# Reading the interface of a minibinder for SSU05_1549

A tyrosine projects from a strand of SSU05_1549, a UPF0298 protein of Streptococcus suis, and side chains from the first two helices of an 81-residue minibinder gather around its ring. Every structure and change in binding described here comes from computation, and none has been measured.

Target sequence: MFEKKNRTCLTVYLHYNRDARKLSQYGDIVYHSKRLQYVLVYMDQELVKATILKLKKERFVKKVVPSYIKELDQNFVGNLWRDEEPSVVG

Starting binder: PSADELLAIAEIYFIELLLYFIPDVPERDLKRMLAGSDRTRRRMMRRLRRENPYFTEEQANFILSTFRAGMALVRAAEANQ

Predicted starting complex, target first:
Amino acid sequence: MFEKKNRTCLTVYLHYNRDARKLSQYGDIVYHSKRLQYVLVYMDQELVKATILKLKKERFVKKVVPSYIKELDQNFVGNLWRDEEPSVVG
Amino acid sequence: PSADELLAIAEIYFIELLLYFIPDVPERDLKRMLAGSDRTRRRMMRRLRRENPYFTEEQANFILSTFRAGMALVRAAEANQ
């Protein structure tokens, strides 16, 4: 009976696409945009702060951005779910 | 923010939202949807509804509208370059 851990996404922008594979040591690579030169890396939420600090020191990393959905979606998703009746138990 | 930056933000929001509800979508299907494949998008929307039967029609339409809004934002950013 697995409980899913809180996982979150870091967006890592690269100077060169060939460096994307170096990100596998930090988490699960779920998407790589070669056109826009970013990689989405998922990891346990407790690792995010340390991982950001490590990645900011890496020369191959252009920029690190935390999850967009966590900030915006908490407000927006909460509004959607708050306005609905709990009909799942029916 | 540049047009490419706006495009990346729209893509990332869509991907994060989709993977929240269907966490095992392969990267190739994400690429196909972002490249404009209506077939892949429709398949993912059917899967979203099947695997989340508690979704109301409004919630499902929100997710679809979020994708369409993201693509419209991308097109607007490209047109303003």

That tyrosine is target Tyr31. Binder helix 1 lies across the surrounding strands, and helix 4 reaches target Leu80 and Trp81. Each step makes changes to the template, meaning the best binder so far. Residues belong to the binder unless marked as the target's.

## Helices 1 and 2

Problem 1. Is binding lower or higher with isoleucine in place of Tyr13 and phenylalanine in place of Tyr20?

Solution. Predicted binding is lower, so the template stays. Ile13 keeps the contact with target Tyr68, and Phe20 meets target Leu72 where tyrosine had no steady partner. However, the binder shifts, separating Glu16 from target Cys9 and Leu19 from target Tyr42, which may outweigh the gain.

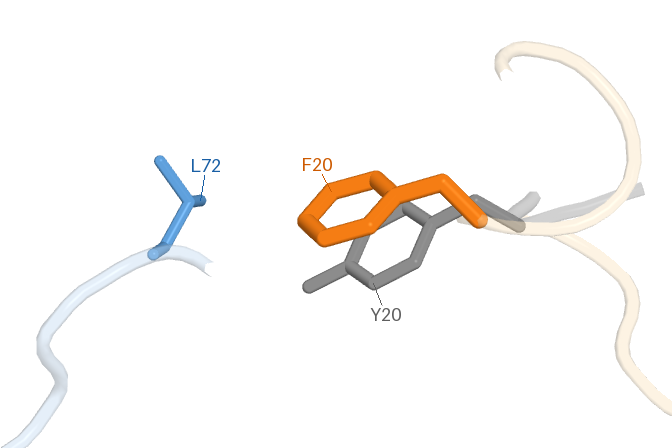
Phenylalanine (orange) in place of Tyr20 (gray), with target Leu72 (blue). These views use one predicted model apiece and draw its polar contacts as dashes; only those that persist from model to model count as bonds in the text.

Problem 2. Do arginine in place of Lys31 and aspartate in place of Tyr54 bring stronger binding?

Solution. No, modelled binding weakens greatly. Arg31 stays against target Tyr31 and adds a hydrogen bond to the backbone of target His32, but Leu30 and Leu34 both lose that tyrosine. Loop position 54 has no steady partner before or after, so any harm from aspartate may be indirect.

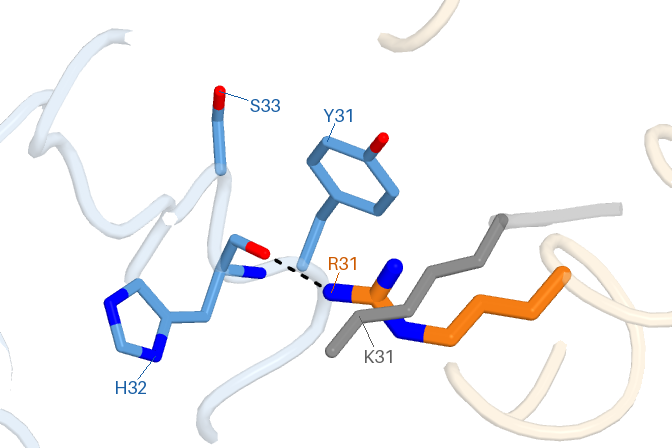
Arginine in place of Lys31, with target Tyr31, His32 and Ser33.

## Helices 1 and 4

Problem 3. With glutamine in place of Ala8 and leucine in place of Gln59, does the variant retain, exceed or fall short of the template's binding?

Solution. It exceeds it in the prediction, and both changes enter the template. Gln8 keeps alanine's contacts with target Tyr13 and Tyr38 and adds a hydrogen bond to the former. On helix 4, Leu59 covers target Leu80 as well as Trp81, a plausible hydrophobic match. Either change could be responsible.

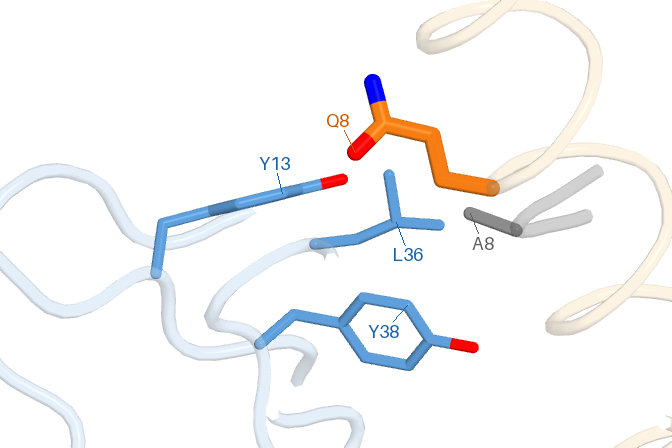
Glutamine in place of Ala8, with target Tyr13, Leu36 and Tyr38.

Problem 4. Is isoleucine in place of Tyr13, with lysine in place of Tyr20, an improvement or a regression?

Solution. It is a slight predicted improvement, and both are carried forward. Position 13 trades target Ile69, its partner in this template, for target Tyr68. Whereas Tyr20 only grazes target Val77, Lys20 lies against target Ile69 and forms a salt bridge with target Asp73. Step 1 also includes Ile13, which suggests that lysine helps, although the templates differ.

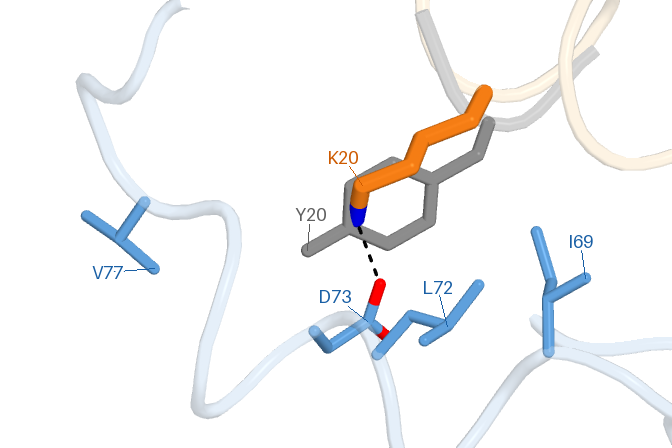
Lysine in place of Tyr20, with target Ile69, Leu72, Asp73 and Val77.

## Around target Tyr31 and Ile69

Problem 5. Is there cause for concern about phenylalanine in place of Leu30, arginine in place of Lys31 and glutamate in place of Thr40?

Solution. Yes, binding is predicted to worsen. Phe30 and Arg31 both remain on target Tyr31, and arginine adds its backbone hydrogen bond. Position 40, on helix 3, stays outside the interface. Gln8 loses target Leu36 and Leu19 loses target Tyr42, perhaps because the bulkier helix 2 disturbs the seating of helix 1.

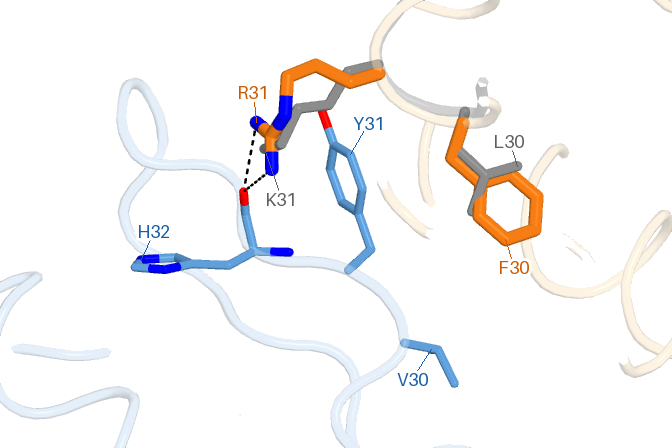
Arginine in place of Lys31 and phenylalanine in place of Leu30, with target Val30, Tyr31 and His32.

Problem 6. Is binding impaired by phenylalanine in place of Lys20, arginine in place of Lys31 and glutamine in place of Leu59?

Solution. No, computed binding is preserved, and the template stands. Phe20 gives up the salt bridge but touches target Lys4, Ile69, Leu72 and Asp73, while Arg31 again bonds to target His32. Neither residue at position 59 holds a steady contact in this comparison. Gains and losses may cancel.

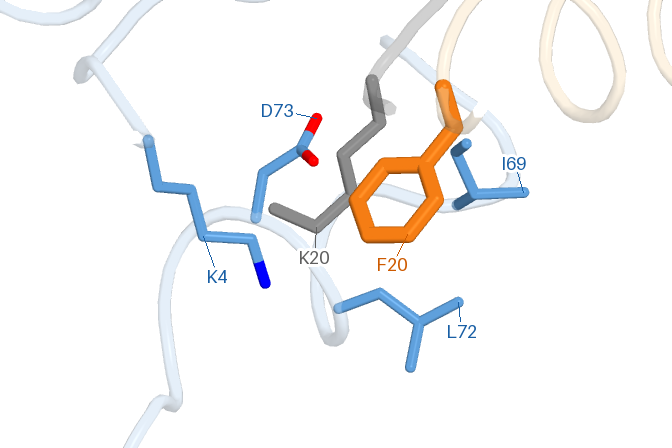
Phenylalanine in place of Lys20, with target Lys4, Ile69, Leu72 and Asp73.

Problem 7. Is binding lower or higher with tyrosine in place of Leu17, lysine in place of Glu27 and histidine in place of Lys31?

Solution. It is predicted to be lower. Tyr17 keeps target Ile69 and adds target Leu72, and His31 stays on target Tyr31. Lys27 abandons target Tyr31 and the His32 backbone for target Val30 and the Ile29 backbone. Lysine cannot accept a hydrogen bond as glutamate does, which may explain the setback.

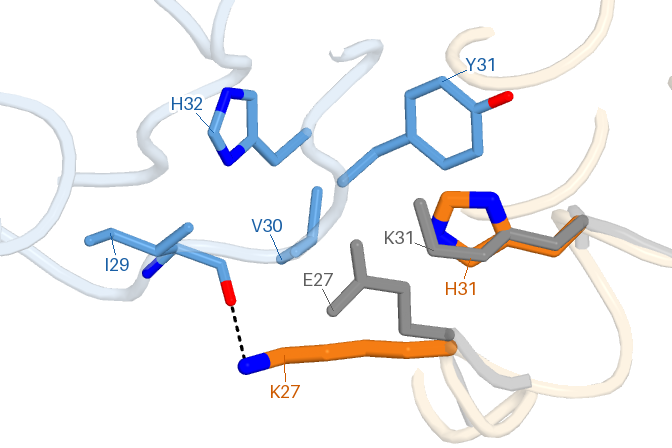
Lysine in place of Glu27 and histidine in place of Lys31, with target Ile29, Val30, Tyr31 and His32.

## Helix 4 and the target's tyrosines

Problem 8. Do phenylalanine in place of Leu30, valine in place of Glu58 and isoleucine in place of Phe62 strengthen binding?

Solution. No, predicted binding weakens. Phe30 keeps target Tyr31 while Lys31 loses it, possibly through crowding. The smaller Ile62 gives up phenylalanine's contact with target Phe76, and position 58 has no lasting partner either way.

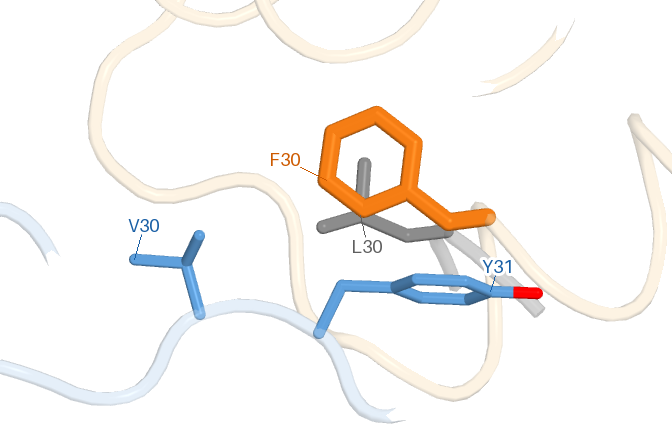
Phenylalanine in place of Leu30, with target Val30 and Tyr31.

Problem 9. With asparagine in place of Ile13 and leucine in place of Glu58, does binding match, exceed or fall short of the template's?

Solution. Modelled binding falls short. Leu58 gains a contact with target Leu80, but polar Asn13 leaves target Tyr68 and merely brushes target Ile69. Ile9 and Ile12 lose that tyrosine too, suggesting that a hydrophobic cluster has loosened.

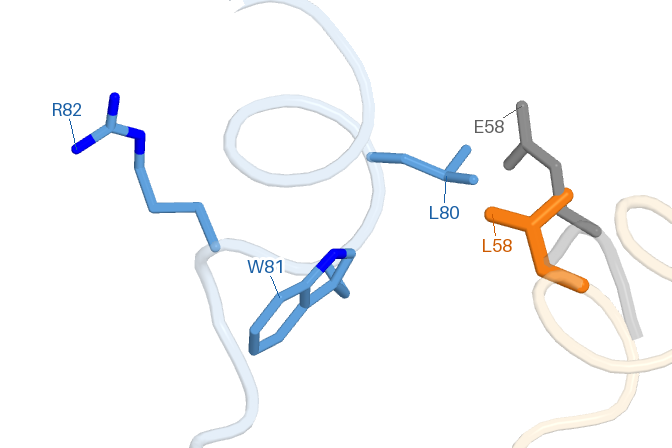
Leucine in place of Glu58, with target Leu80, Trp81 and Arg82.

## Helix 1 and its surroundings

Problem 10. Is phenylalanine in place of Lys20, with glutamate in place of Asp38, an improvement or a regression?

Solution. Neither: predicted binding is on par, and the template is kept. Phe20 spreads over target Phe2, Lys4, Ile69, Asp73 and Val77, which may just repay the lost salt bridge. Position 38, on helix 3, engages the target in neither form.

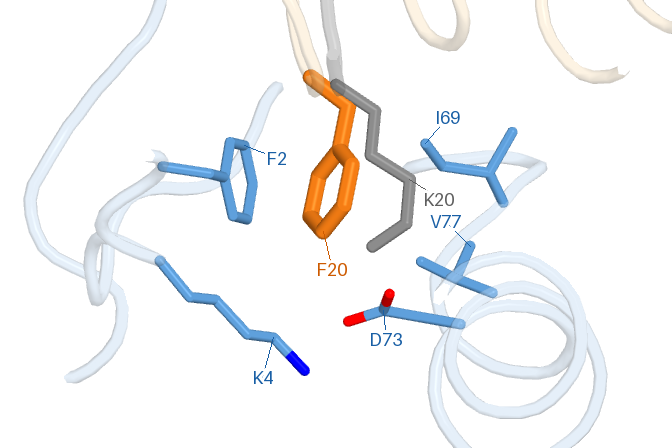
Phenylalanine in place of Lys20, with target Phe2, Lys4, Ile69, Asp73 and Val77.

Problem 11. Is there cause for concern about histidine in place of Glu16 and arginine in place of Glu27?

Solution. Yes, binding is predicted to be far worse. Glu16 hydrogen-bonds to target Ser67 and the Tyr68 backbone, whereas His16 bonds to target Tyr42 and Asp73. Arg27 leaves target Tyr31 and His32 and forms a salt bridge with target Asp28. The binder shifts, suggesting that one or both glutamates hold it in register.

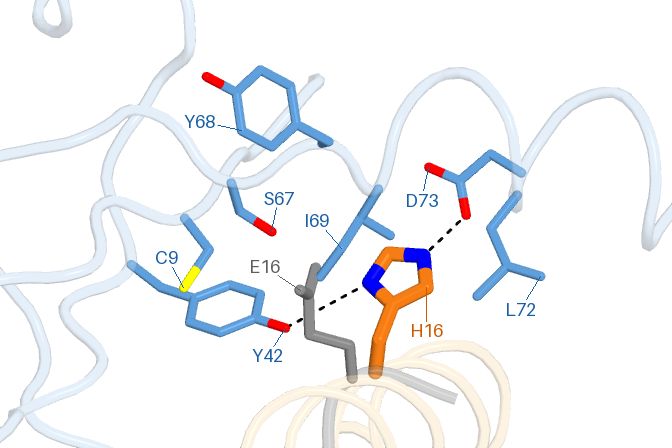
Histidine in place of Glu16, with target Cys9, Tyr42, Ser67, Tyr68, Ile69 and Asp73.

Problem 12. Is binding impaired by alanine in place of Gln8, phenylalanine in place of Lys20 and arginine in place of Lys31?

Solution. Not at all: predicted binding is enhanced, and this becomes the template. Ala8 gives up a hydrogen bond and target Leu36 but still fits against target Tyr13 and Tyr38. Phe20 rests on target Ile69 and Asp73 without the salt bridge, and Arg31 adds its bond to the target His32 backbone. The variant in step 6 differs only in having Gln8 and Gln59, so Ala8, Leu59 or both appear to matter in this combination.

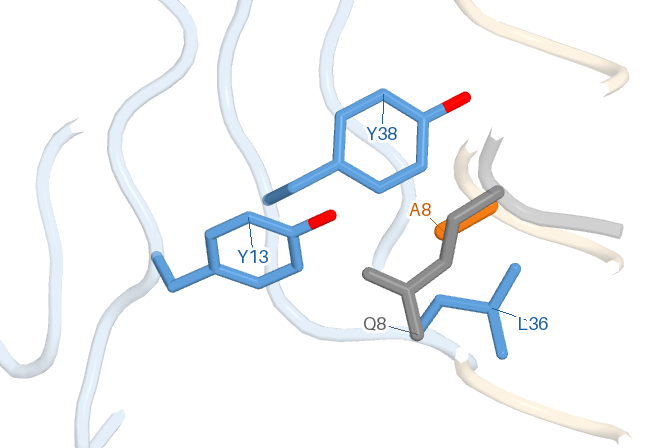
Alanine in place of Gln8, with target Tyr13, Leu36 and Tyr38.

Problem 13. Is binding lower or higher with tyrosine in place of Phe20 and glutamate in place of Tyr54?

Solution. Neither: computed binding is essentially the same, and the changes are not kept. Tyr20 retains phenylalanine's partners and adds target Val77, while the previously unengaged position 54 reaches target Trp81. These extra contacts bring no evident benefit.

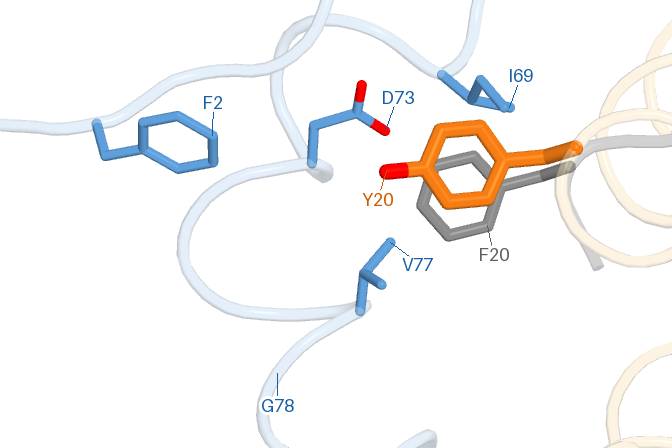
Tyrosine in place of Phe20, with target Ile69, Asp73 and Val77.

Problem 14. Do threonine in place of Ile13 and tyrosine in place of Phe20 bring stronger binding?

Solution. No, modelled binding matches that of the template, which stays. Thr13 only skims target Tyr68, and Ile9 loses it. Tyr20 turns from target Ile69 and Asp73 toward target Phe2, Lys4 and Leu72, perhaps compensating.

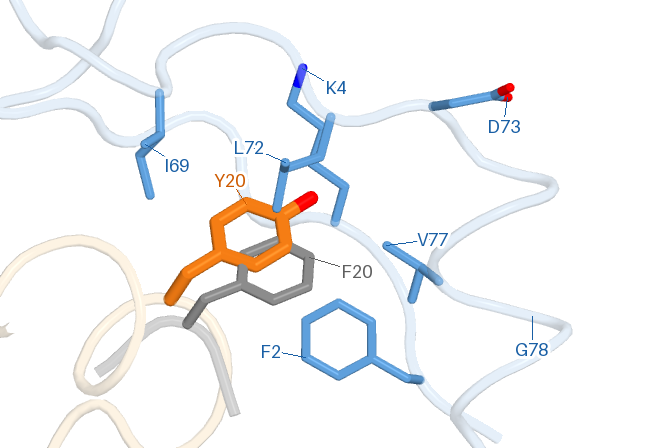
Tyrosine in place of Phe20, with target Phe2, Lys4, Ile69, Leu72 and Asp73.

Problem 15. With tyrosine in place of Glu16 and isoleucine in place of Glu27, does binding match, exceed or fall short of the template's?

Solution. It is predicted to fall far short. The binder cannot be placed reliably on the target, so its new contacts are unknown. As in step 11, both carboxylates are removed, and losing their hydrogen bonds is a likely cause.

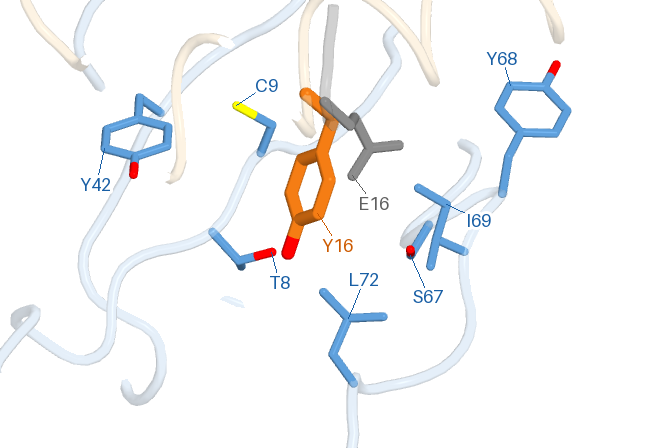
Tyrosine in place of Glu16, with target Cys9, Ser67, Tyr68 and Ile69.

## The whole interface

The best design comes from step 12, with a confidently modelled interface and far better predicted binding than the start. It carries isoleucine in place of Tyr13, phenylalanine in place of Tyr20, arginine in place of Lys31 and leucine in place of Gln59.

Final binder: PSADELLAIAEIIFIELLLFFIPDVPERDLRRMLAGSDRTRRRMMRRLRRENPYFTEELANFILSTFRAGMALVRAAEANQ

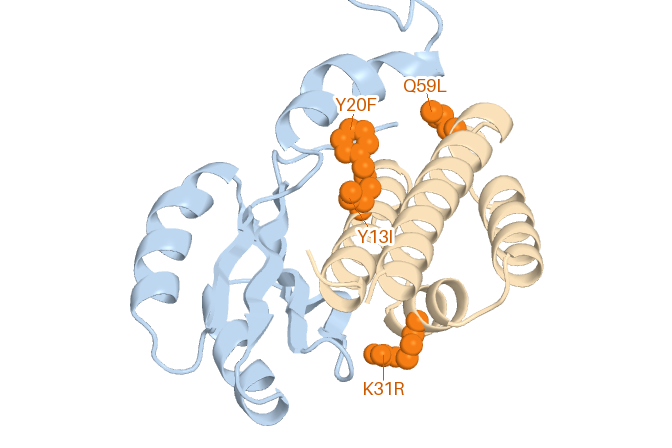
The final complex, with the target pale blue, the binder pale orange and side chains that differ from the start as orange spheres.

The predictions favor a hydrophobic face on helix 1: a small Ala8 against target Tyr13 and Tyr38, isoleucines 9, 12 and 13 around target Tyr68, and Ile15 and Leu19 on the strands. Glutamates at 16 and 27 supply hydrogen bonds to the target backbone, while Leu30 and Leu34 rest on target Tyr31. Position 20 accepts lysine or an aromatic ring. Arg31 near target His32 and Leu59 on target Leu80 suit the best combination, though neither is tested alone.

The predictions disfavor replacing both glutamates together. More tentatively, since other changes accompany them, they also argue against lysine at 27, phenylalanine at 30 and asparagine at 13. They favor preserving the central contacts over trading them for new ones at the rim.